Researcher: A helix in our target, a DUF2283 domain-containing protein from Alphaproteobacteria, presents a tryptophan that the starting nanobody surrounds with both loops and framework.

The target sequence is: MAIYRVREVKFIETEGGHVKLKPLREYERESSDAASVIAEVSRFFEMELSSPKALDVVDFDEVIVLDEKGDVIARFGVADFWEKEWNAVAAKGDVAHPLARSA

The starting nanobody is: QLQLVESGGGLVQAGGSMRLSCAASGTNPNTPLGWHRQAPGKQRELVARILRLVTYYDDSVKGRFTISRDNTKNTVYLQMNSLKVEDTAVYYCAALARSIEDGGPPSLYWGQGTQVTVSS

Co-folded model of the target and the binder:
Amino acid sequence: MAIYRVREVKFIETEGGHVKLKPLREYERESSDAASVIAEVSRFFEMELSSPKALDVVDFDEVIVLDEKGDVIARFGVADFWEKEWNAVAAKGDVAHPLARSA
Amino acid sequence: QLQLVESGGGLVQAGGSMRLSCAASGTNPNTPLGWHRQAPGKQRELVARILRLVTYYDDSVKGRFTISRDNTKNTVYLQMNSLKVEDTAVYYCAALARSIEDGGPPSLYWGQGTQVTVSS
């Protein structure tokens, strides 16, 4: 059994335009299997970002999974998730024009 | 109410620069924003996208174009440098949002577009 850390981080801009990671929350997961932790975190991440409210309530930019040594063994990016959604919608041609929705 | 209004287009000589603006009212800092363009007789294509601090650029514009946003003004910008005749197109501001009514699949919302013409 090993203890894995699941860390939600926010990207913040510093002086000079560099980006740093700010930890927001961290959870521990005890498991005998790293792959099962990664799969669980992946499923939770996709569930949260698929929620209709995700853009209003998700305040992190990335979820990372760390092993007991502190090595990052998985990353799940919010921007990567939305890139896939954007590309899928653009390929379908399914768009709403703001002028058509003036009400 | 979501509205996207582009401005800043016009005529520019090749090698020149131009900055497009999009007033994206009804969005929040988490709303993915971007720019597409459509040249005569071509399909609309993605140019650049921004979500918070993460950006994407089409390979044809990397190193020449920069997308940025000012959340205090709900405005997204496209700085275009080293312009080429091939960059001539109508540029559309776009936002990705889920349906307001009952959730469902996300949609892209577009502005009216602004014409950019690059002369040789």

How do they meet?

Modeller: All structures and outcomes here are computed, so experiments might show different effects on binding. Numbering runs sequentially along each chain, without an antibody scheme. That tryptophan is target Trp86, contacted by all three binding loops, CDR1, CDR2 and CDR3. Its helix also carries Trp82, Glu83 and Glu85. The binder's CDR2 additionally reaches the target strand around Phe11 and the stretch from Val58 to Asp61. Each trial edits the binder and is compared with the baseline, the best design so far.

Researcher: What does Leu33→Val in CDR1 do?

Modeller: It ranks about the same, so the baseline stays. Both side chains only graze target Trp86, which suggests that shortening this one costs little packing.

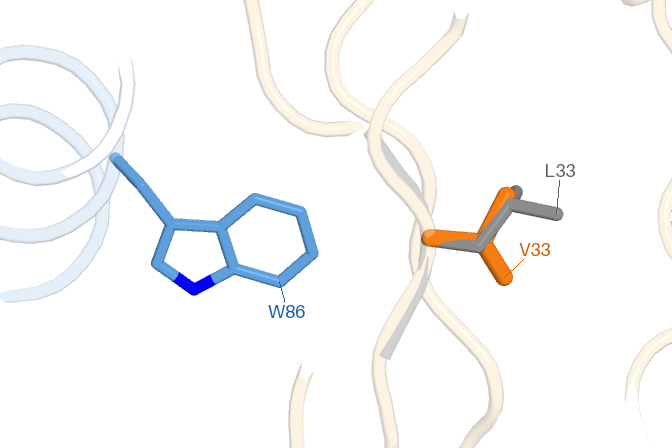
Leu33→Val beside target Trp86, with the old side chain gray, the new one orange and the target blue. Here and below, any dashes link polar atoms that lie close in one sampled model; the description keeps to bonds found in a majority of the models.

Researcher: And Arg52→Met in CDR2?

Modeller: That ranks lower. The arginine forms a salt bridge with target Asp61 and hydrogen bonds to the backbone of target Val58 and Phe60. Methionine's side chain has neither a charge nor hydrogen-bond donors, a likely reason for the drop, although this variant cannot be placed reliably on the target.

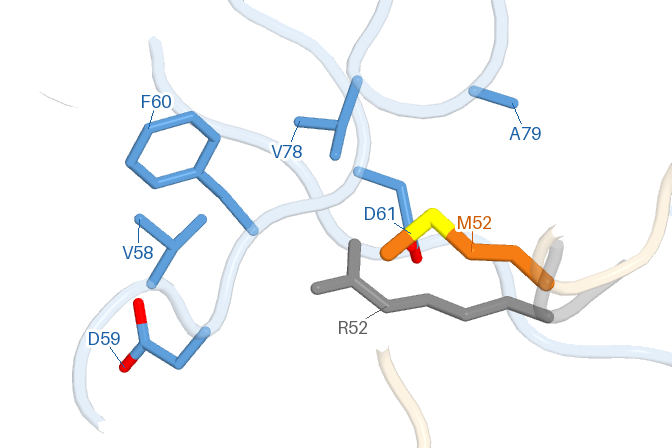
Arg52→Met with target Val58, Phe60 and Asp61.

Researcher: How does Ala94→Phe in CDR3 fare?

Modeller: It ranks far lower. Alanine's small methyl group rests against target Trp86, and there may simply be no room for a phenyl ring. That remains an inference, because the variant's binding geometry is uncertain.

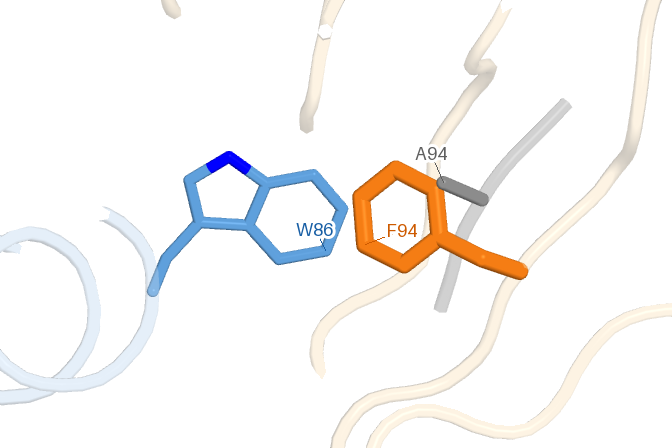
Ala94→Phe next to target Trp86.

Researcher: What about Pro106→Leu, also in CDR3?

Modeller: This ranks higher and becomes the baseline. Proline lies against target Glu85, while leucine reaches target Trp82 as well. Elsewhere, binder Asp102 gains packing and a salt bridge with target Lys53, and binder Arg98 gains a hydrogen bond to the backbone of target Pro52. Binder Asn30 loses its packing against target Leu55. The longer hydrophobic side chain may help, as may freeing the backbone from proline's ring.

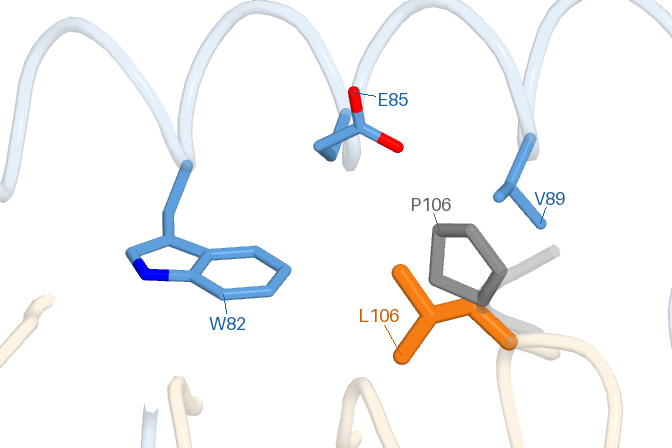
Pro106→Leu with target Trp82, Glu85 and Val89.

Researcher: What happens with Leu106→Val?

Modeller: The design ranks lower, so leucine stays. Valine still meets target Trp82 but misses Glu85, and the bridge from binder Asp102 to target Lys53 goes. Replacing proline with just any hydrophobic residue seems insufficient; reach probably matters.

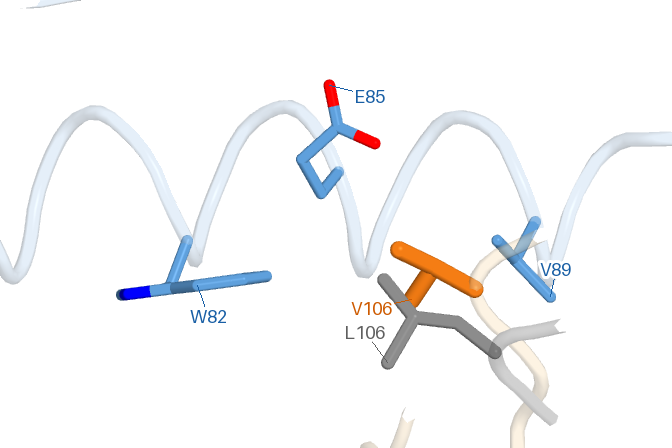
Leu106→Val beside target Trp82, Glu85 and Val89.

Researcher: And Ser99→Tyr in the same loop?

Modeller: The ranking is essentially unchanged, and serine is kept. It has no consistent partner, whereas tyrosine leans on target Leu99. However, binder Asp102 loses its contacts with target Lys53, so gain and loss may cancel.

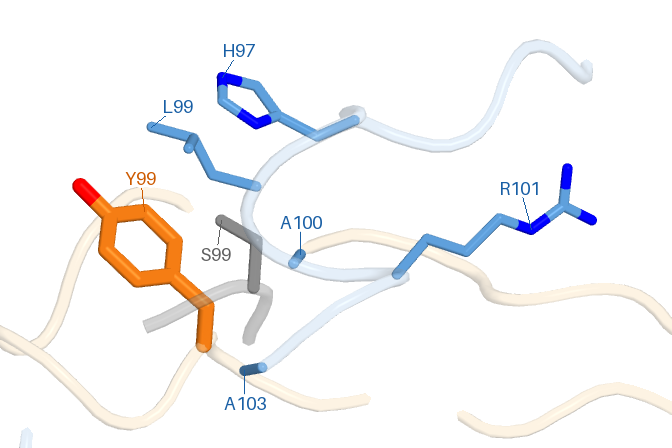
Ser99→Tyr with target His97, Leu99 and Arg101.

Researcher: Back in CDR2, how does Arg52→Val compare?

Modeller: It ranks far lower. Valine only brushes target Asp61, giving up the salt bridge and the hydrogen bonds to the target backbone. Binder Asn28 and Asn30 pick up hydrogen bonds to the backbone nearby, apparently without compensating. Together with the methionine trial, this suggests that the site favors arginine's charged, hydrogen-donating tip, despite the like charge of target Lys10 close by.

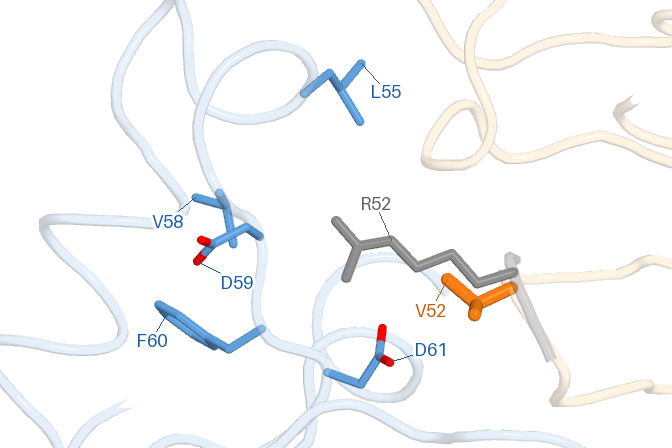
Arg52→Val with target Leu55, Val58, Phe60 and Asp61.

Researcher: What does Tyr109→Trp do at the end of CDR3?

Modeller: It ranks about level and is not carried forward. Both rings contact target Ala96, and the larger one adds target Pro98, while binder Asp102 lets go of target Lys53. The extra aromatic surface brings no evident net benefit.

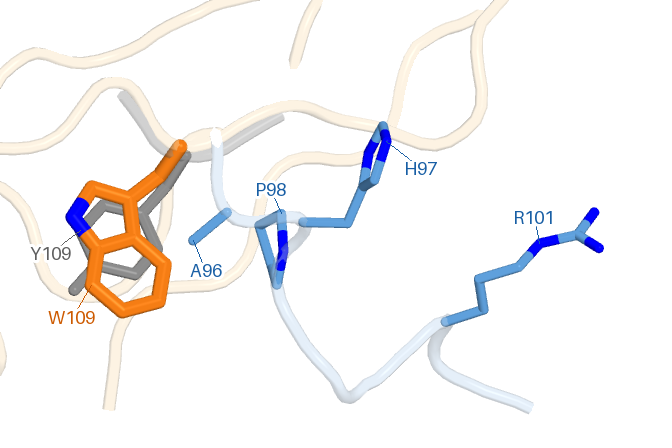
Tyr109→Trp near target Ala96 and Pro98.

Researcher: And Arg49→Tyr in CDR2?

Modeller: Tyrosine ranks lower. Arginine lies along target Glu83 and Trp86, making a salt bridge with the former and a hydrogen bond to target Asn87. Tyrosine keeps that packing, adds target Trp82 and hydrogen-bonds to the backbone of target Ala79. Those additions seem to be worth less than the lost charge pairing and bond to Asn87.

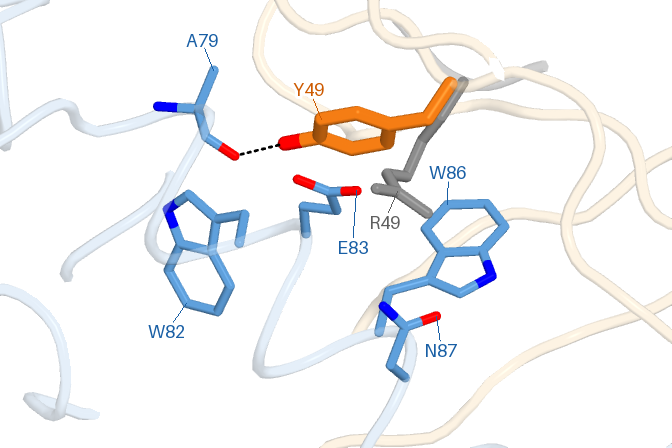
Arg49→Tyr with target Ala79, Trp82, Glu83, Trp86 and Asn87.

Researcher: Where does Leu53→His, in that same loop, rank?

Modeller: Lower than the baseline. Leucine covers Phe11, Ile12 and Glu13 on the target strand, whereas histidine only skims Phe11 and Glu13. A flat, more polar ring probably fits this surface less well. The contacts between binder Asp102 and target Lys53 also disappear.

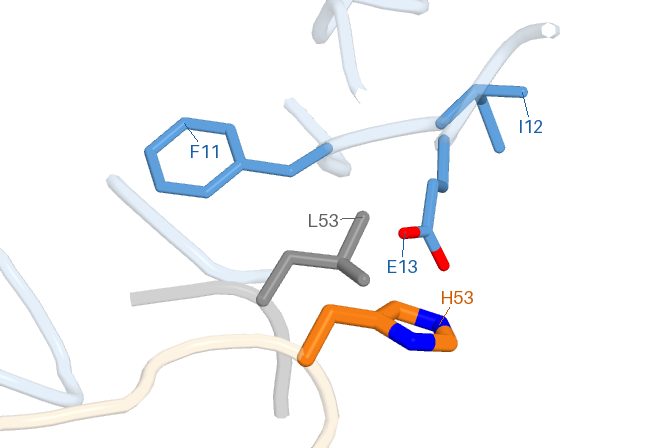
Leu53→His beside target Phe11, Ile12 and Glu13.

Researcher: What about Leu96→Val in CDR3?

Modeller: That trial ranks far lower. Leucine nestles among Trp82, Glu85, Trp86 and Val89 on the target helix. No dependable arrangement emerges for the valine variant, but a shorter side chain that branches next to the backbone plausibly leaves this central space poorly filled.

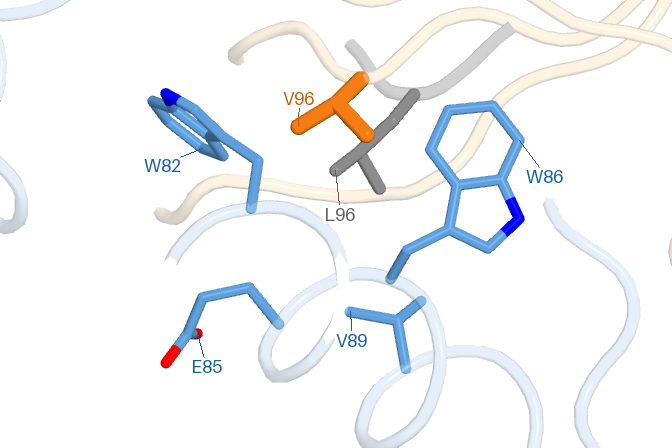
Leu96→Val with target Trp82, Glu85, Trp86 and Val89.

Researcher: How does Pro32→Phe in CDR1 fare?

Modeller: The ranking hardly moves, so proline stays. Phenylalanine keeps contact with target Trp86 and trades target Leu55 for Trp82 and Glu83, while binder Asp102 loses its salt bridge. This position appears to accommodate a ring that binder position 94 does not.

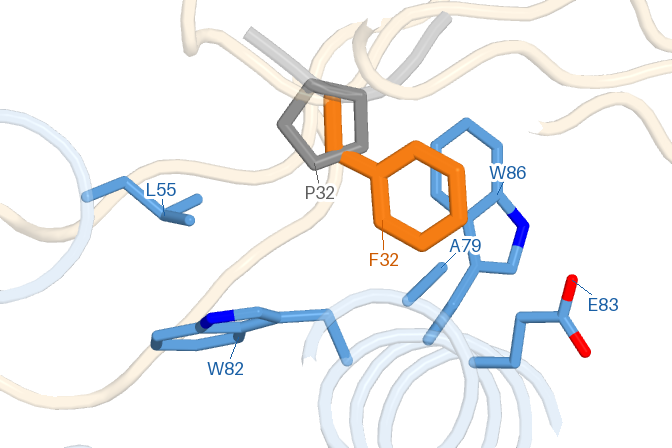
Pro32→Phe with target Leu55, Trp82, Glu83 and Trp86.

Researcher: And Leu108→Val in CDR3?

Modeller: Valine ranks higher and joins Leu106 in the baseline. The old leucine contacts target Trp86, Val89 and Ala90, with a backbone hydrogen bond to target Ala96; valine retains only Trp86 here. Elsewhere, binder Tyr56 gains packing and a hydrogen bond with target Ala79, binder Asn30 regains target Leu55, and binder Leu106 loses target Glu85. The local contacts do not explain the improvement, though a smaller side chain might let the nanobody settle differently.

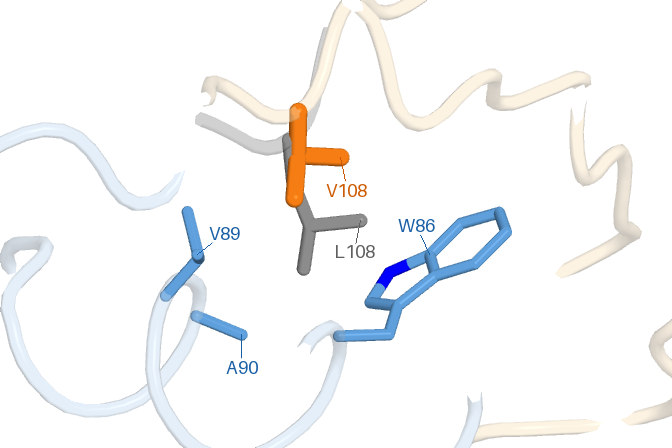
Leu108→Val beside target Trp86, Val89 and Ala90.

Researcher: What does Leu106→Val do on this baseline?

Modeller: Again it ranks lower. Leucine now spans target Trp82 and Val89, but valine reaches only Trp82. Binder Leu96 also loses target Val89, while binder Leu53 gains target Val19. The same outcome in both backgrounds supports the idea that binder position 106 needs leucine's length.

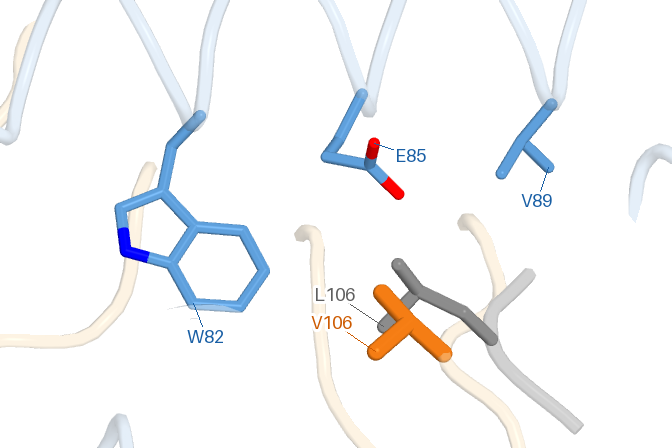
Leu106→Val with target Trp82, Glu85 and Val89.

Researcher: How about Leu51→Tyr in CDR2?

Modeller: It ranks higher and is carried forward. Both residues contact target Val78 and Ala79, but on this baseline only tyrosine extends to target Trp82. Binder Leu106 shifts from that tryptophan to target Glu85, and binder Asn28 and Asn30 lose contacts with target Asp56 and Leu55, respectively. A broad ring probably covers this hydrophobic part of the helix more fully.

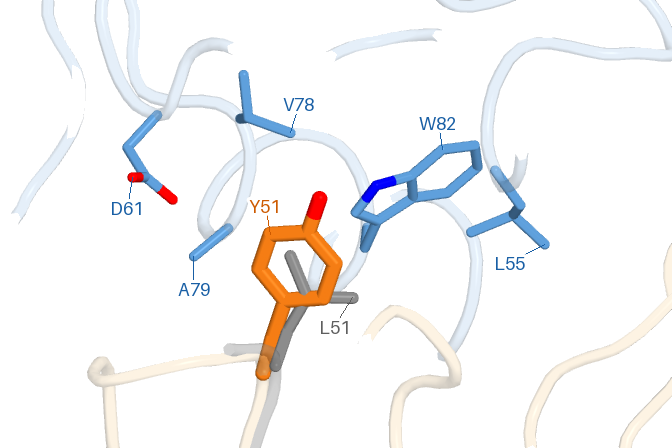
Leu51→Tyr with target Val78, Ala79 and Trp82.

Researcher: And Tyr51→Phe?

Modeller: The two rank about equally, and tyrosine remains. Phenylalanine meets the same target residues, Val78, Ala79 and Trp82. Since the edit removes only the hydroxyl, the ring seems to be what counts.

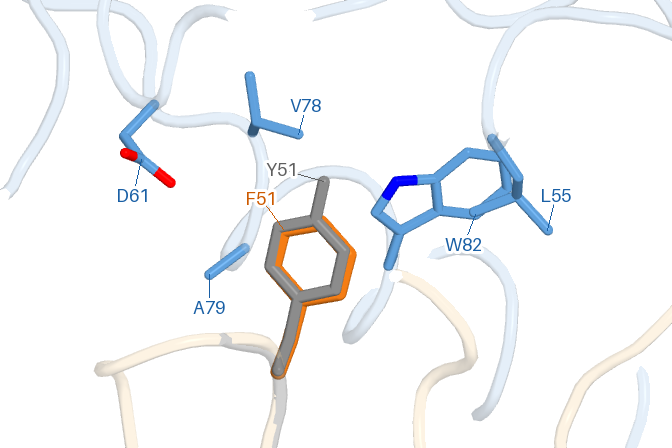
Tyr51→Phe beside target Val78, Ala79 and Trp82.

Researcher: What happens with Arg49→Asn in CDR2?

Modeller: This ranks lower. Asparagine still touches target Trp86 and hydrogen-bonds to target Glu83, but the salt bridge there and the bond to target Asn87 are gone, as is binder Asp102's salt bridge. With tyrosine also falling short, a long, positively charged side chain looks preferable.

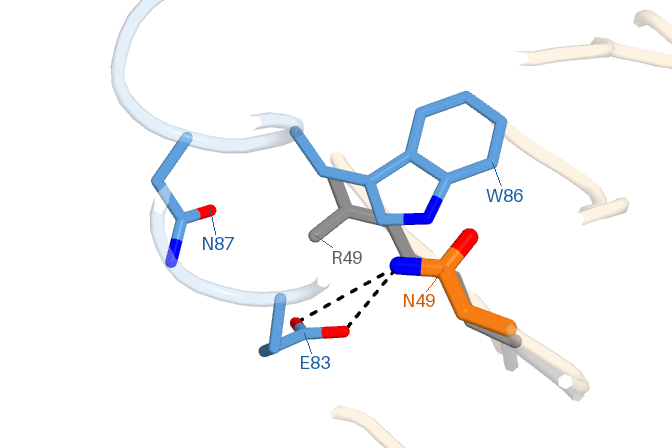
Arg49→Asn with target Glu83, Trp86 and Asn87.

Researcher: And Tyr109→Ser in CDR3?

Modeller: There is no appreciable change in rank, so the baseline stands. In this background neither residue keeps a stable contact with the target, which may explain the tolerance. Binder Asp102 loses its salt bridge and binder Val108 loses a contact with target Val89, at no apparent cost.

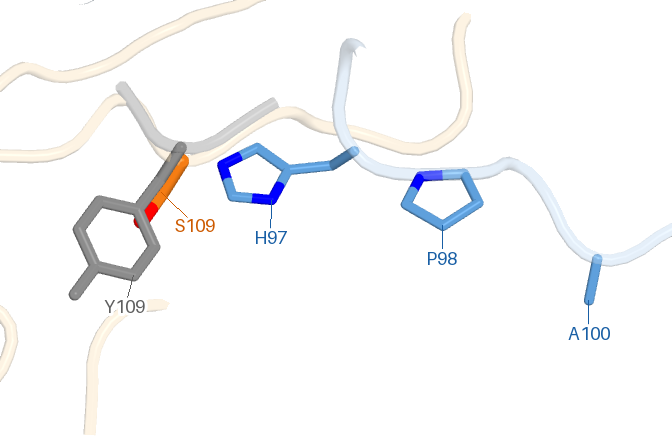
Tyr109→Ser with target His97, Pro98 and Ala100.

Researcher: Which design is best overall?

Modeller: The one carrying Leu51→Tyr + Pro106→Leu + Leu108→Val. It ranks far higher than the start, and its interface is predicted with confidence.

Its sequence is: QLQLVESGGGLVQAGGSMRLSCAASGTNPNTPLGWHRQAPGKQRELVARIYRLVTYYDDSVKGRFTISRDNTKNTVYLQMNSLKVEDTAVYYCAALARSIEDGGPLSVYWGQGTQVTVSS

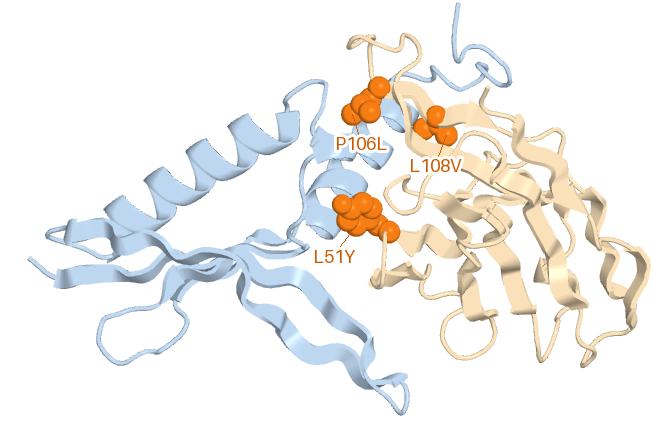
The whole final complex, with the target pale blue, the binder pale orange and the side chains that differ from the start as orange spheres.

Researcher: So what does this target want from a binder?

Modeller: The predictions favor closely sized hydrophobic side chains along the target helix bearing Trp82 and Trp86. On the binder, that means a small alanine at 94, leucine at 96 and 106, the shorter valine at 108 and an aromatic ring at 51. Binder Leu53 supplies similar packing against the target strand. Size has to be judged by position, since the same leucine-to-valine edit ranks higher at 108 and far lower at 96.

They also favor arginines facing the target's acids: binder Arg49 with target Glu83 and the nearby Asn87, and binder Arg52 with target Asp61 and the adjoining backbone. Binder positions 32, 33, 99 and 109 tolerate the edits tried, and the bridge from binder Asp102 to target Lys53 can vanish without lowering the rank. The changes to avoid, by these predictions, are neutral replacements for either arginine, a bulky ring at 94, histidine at 53 and shortening the leucine at 96 or 106.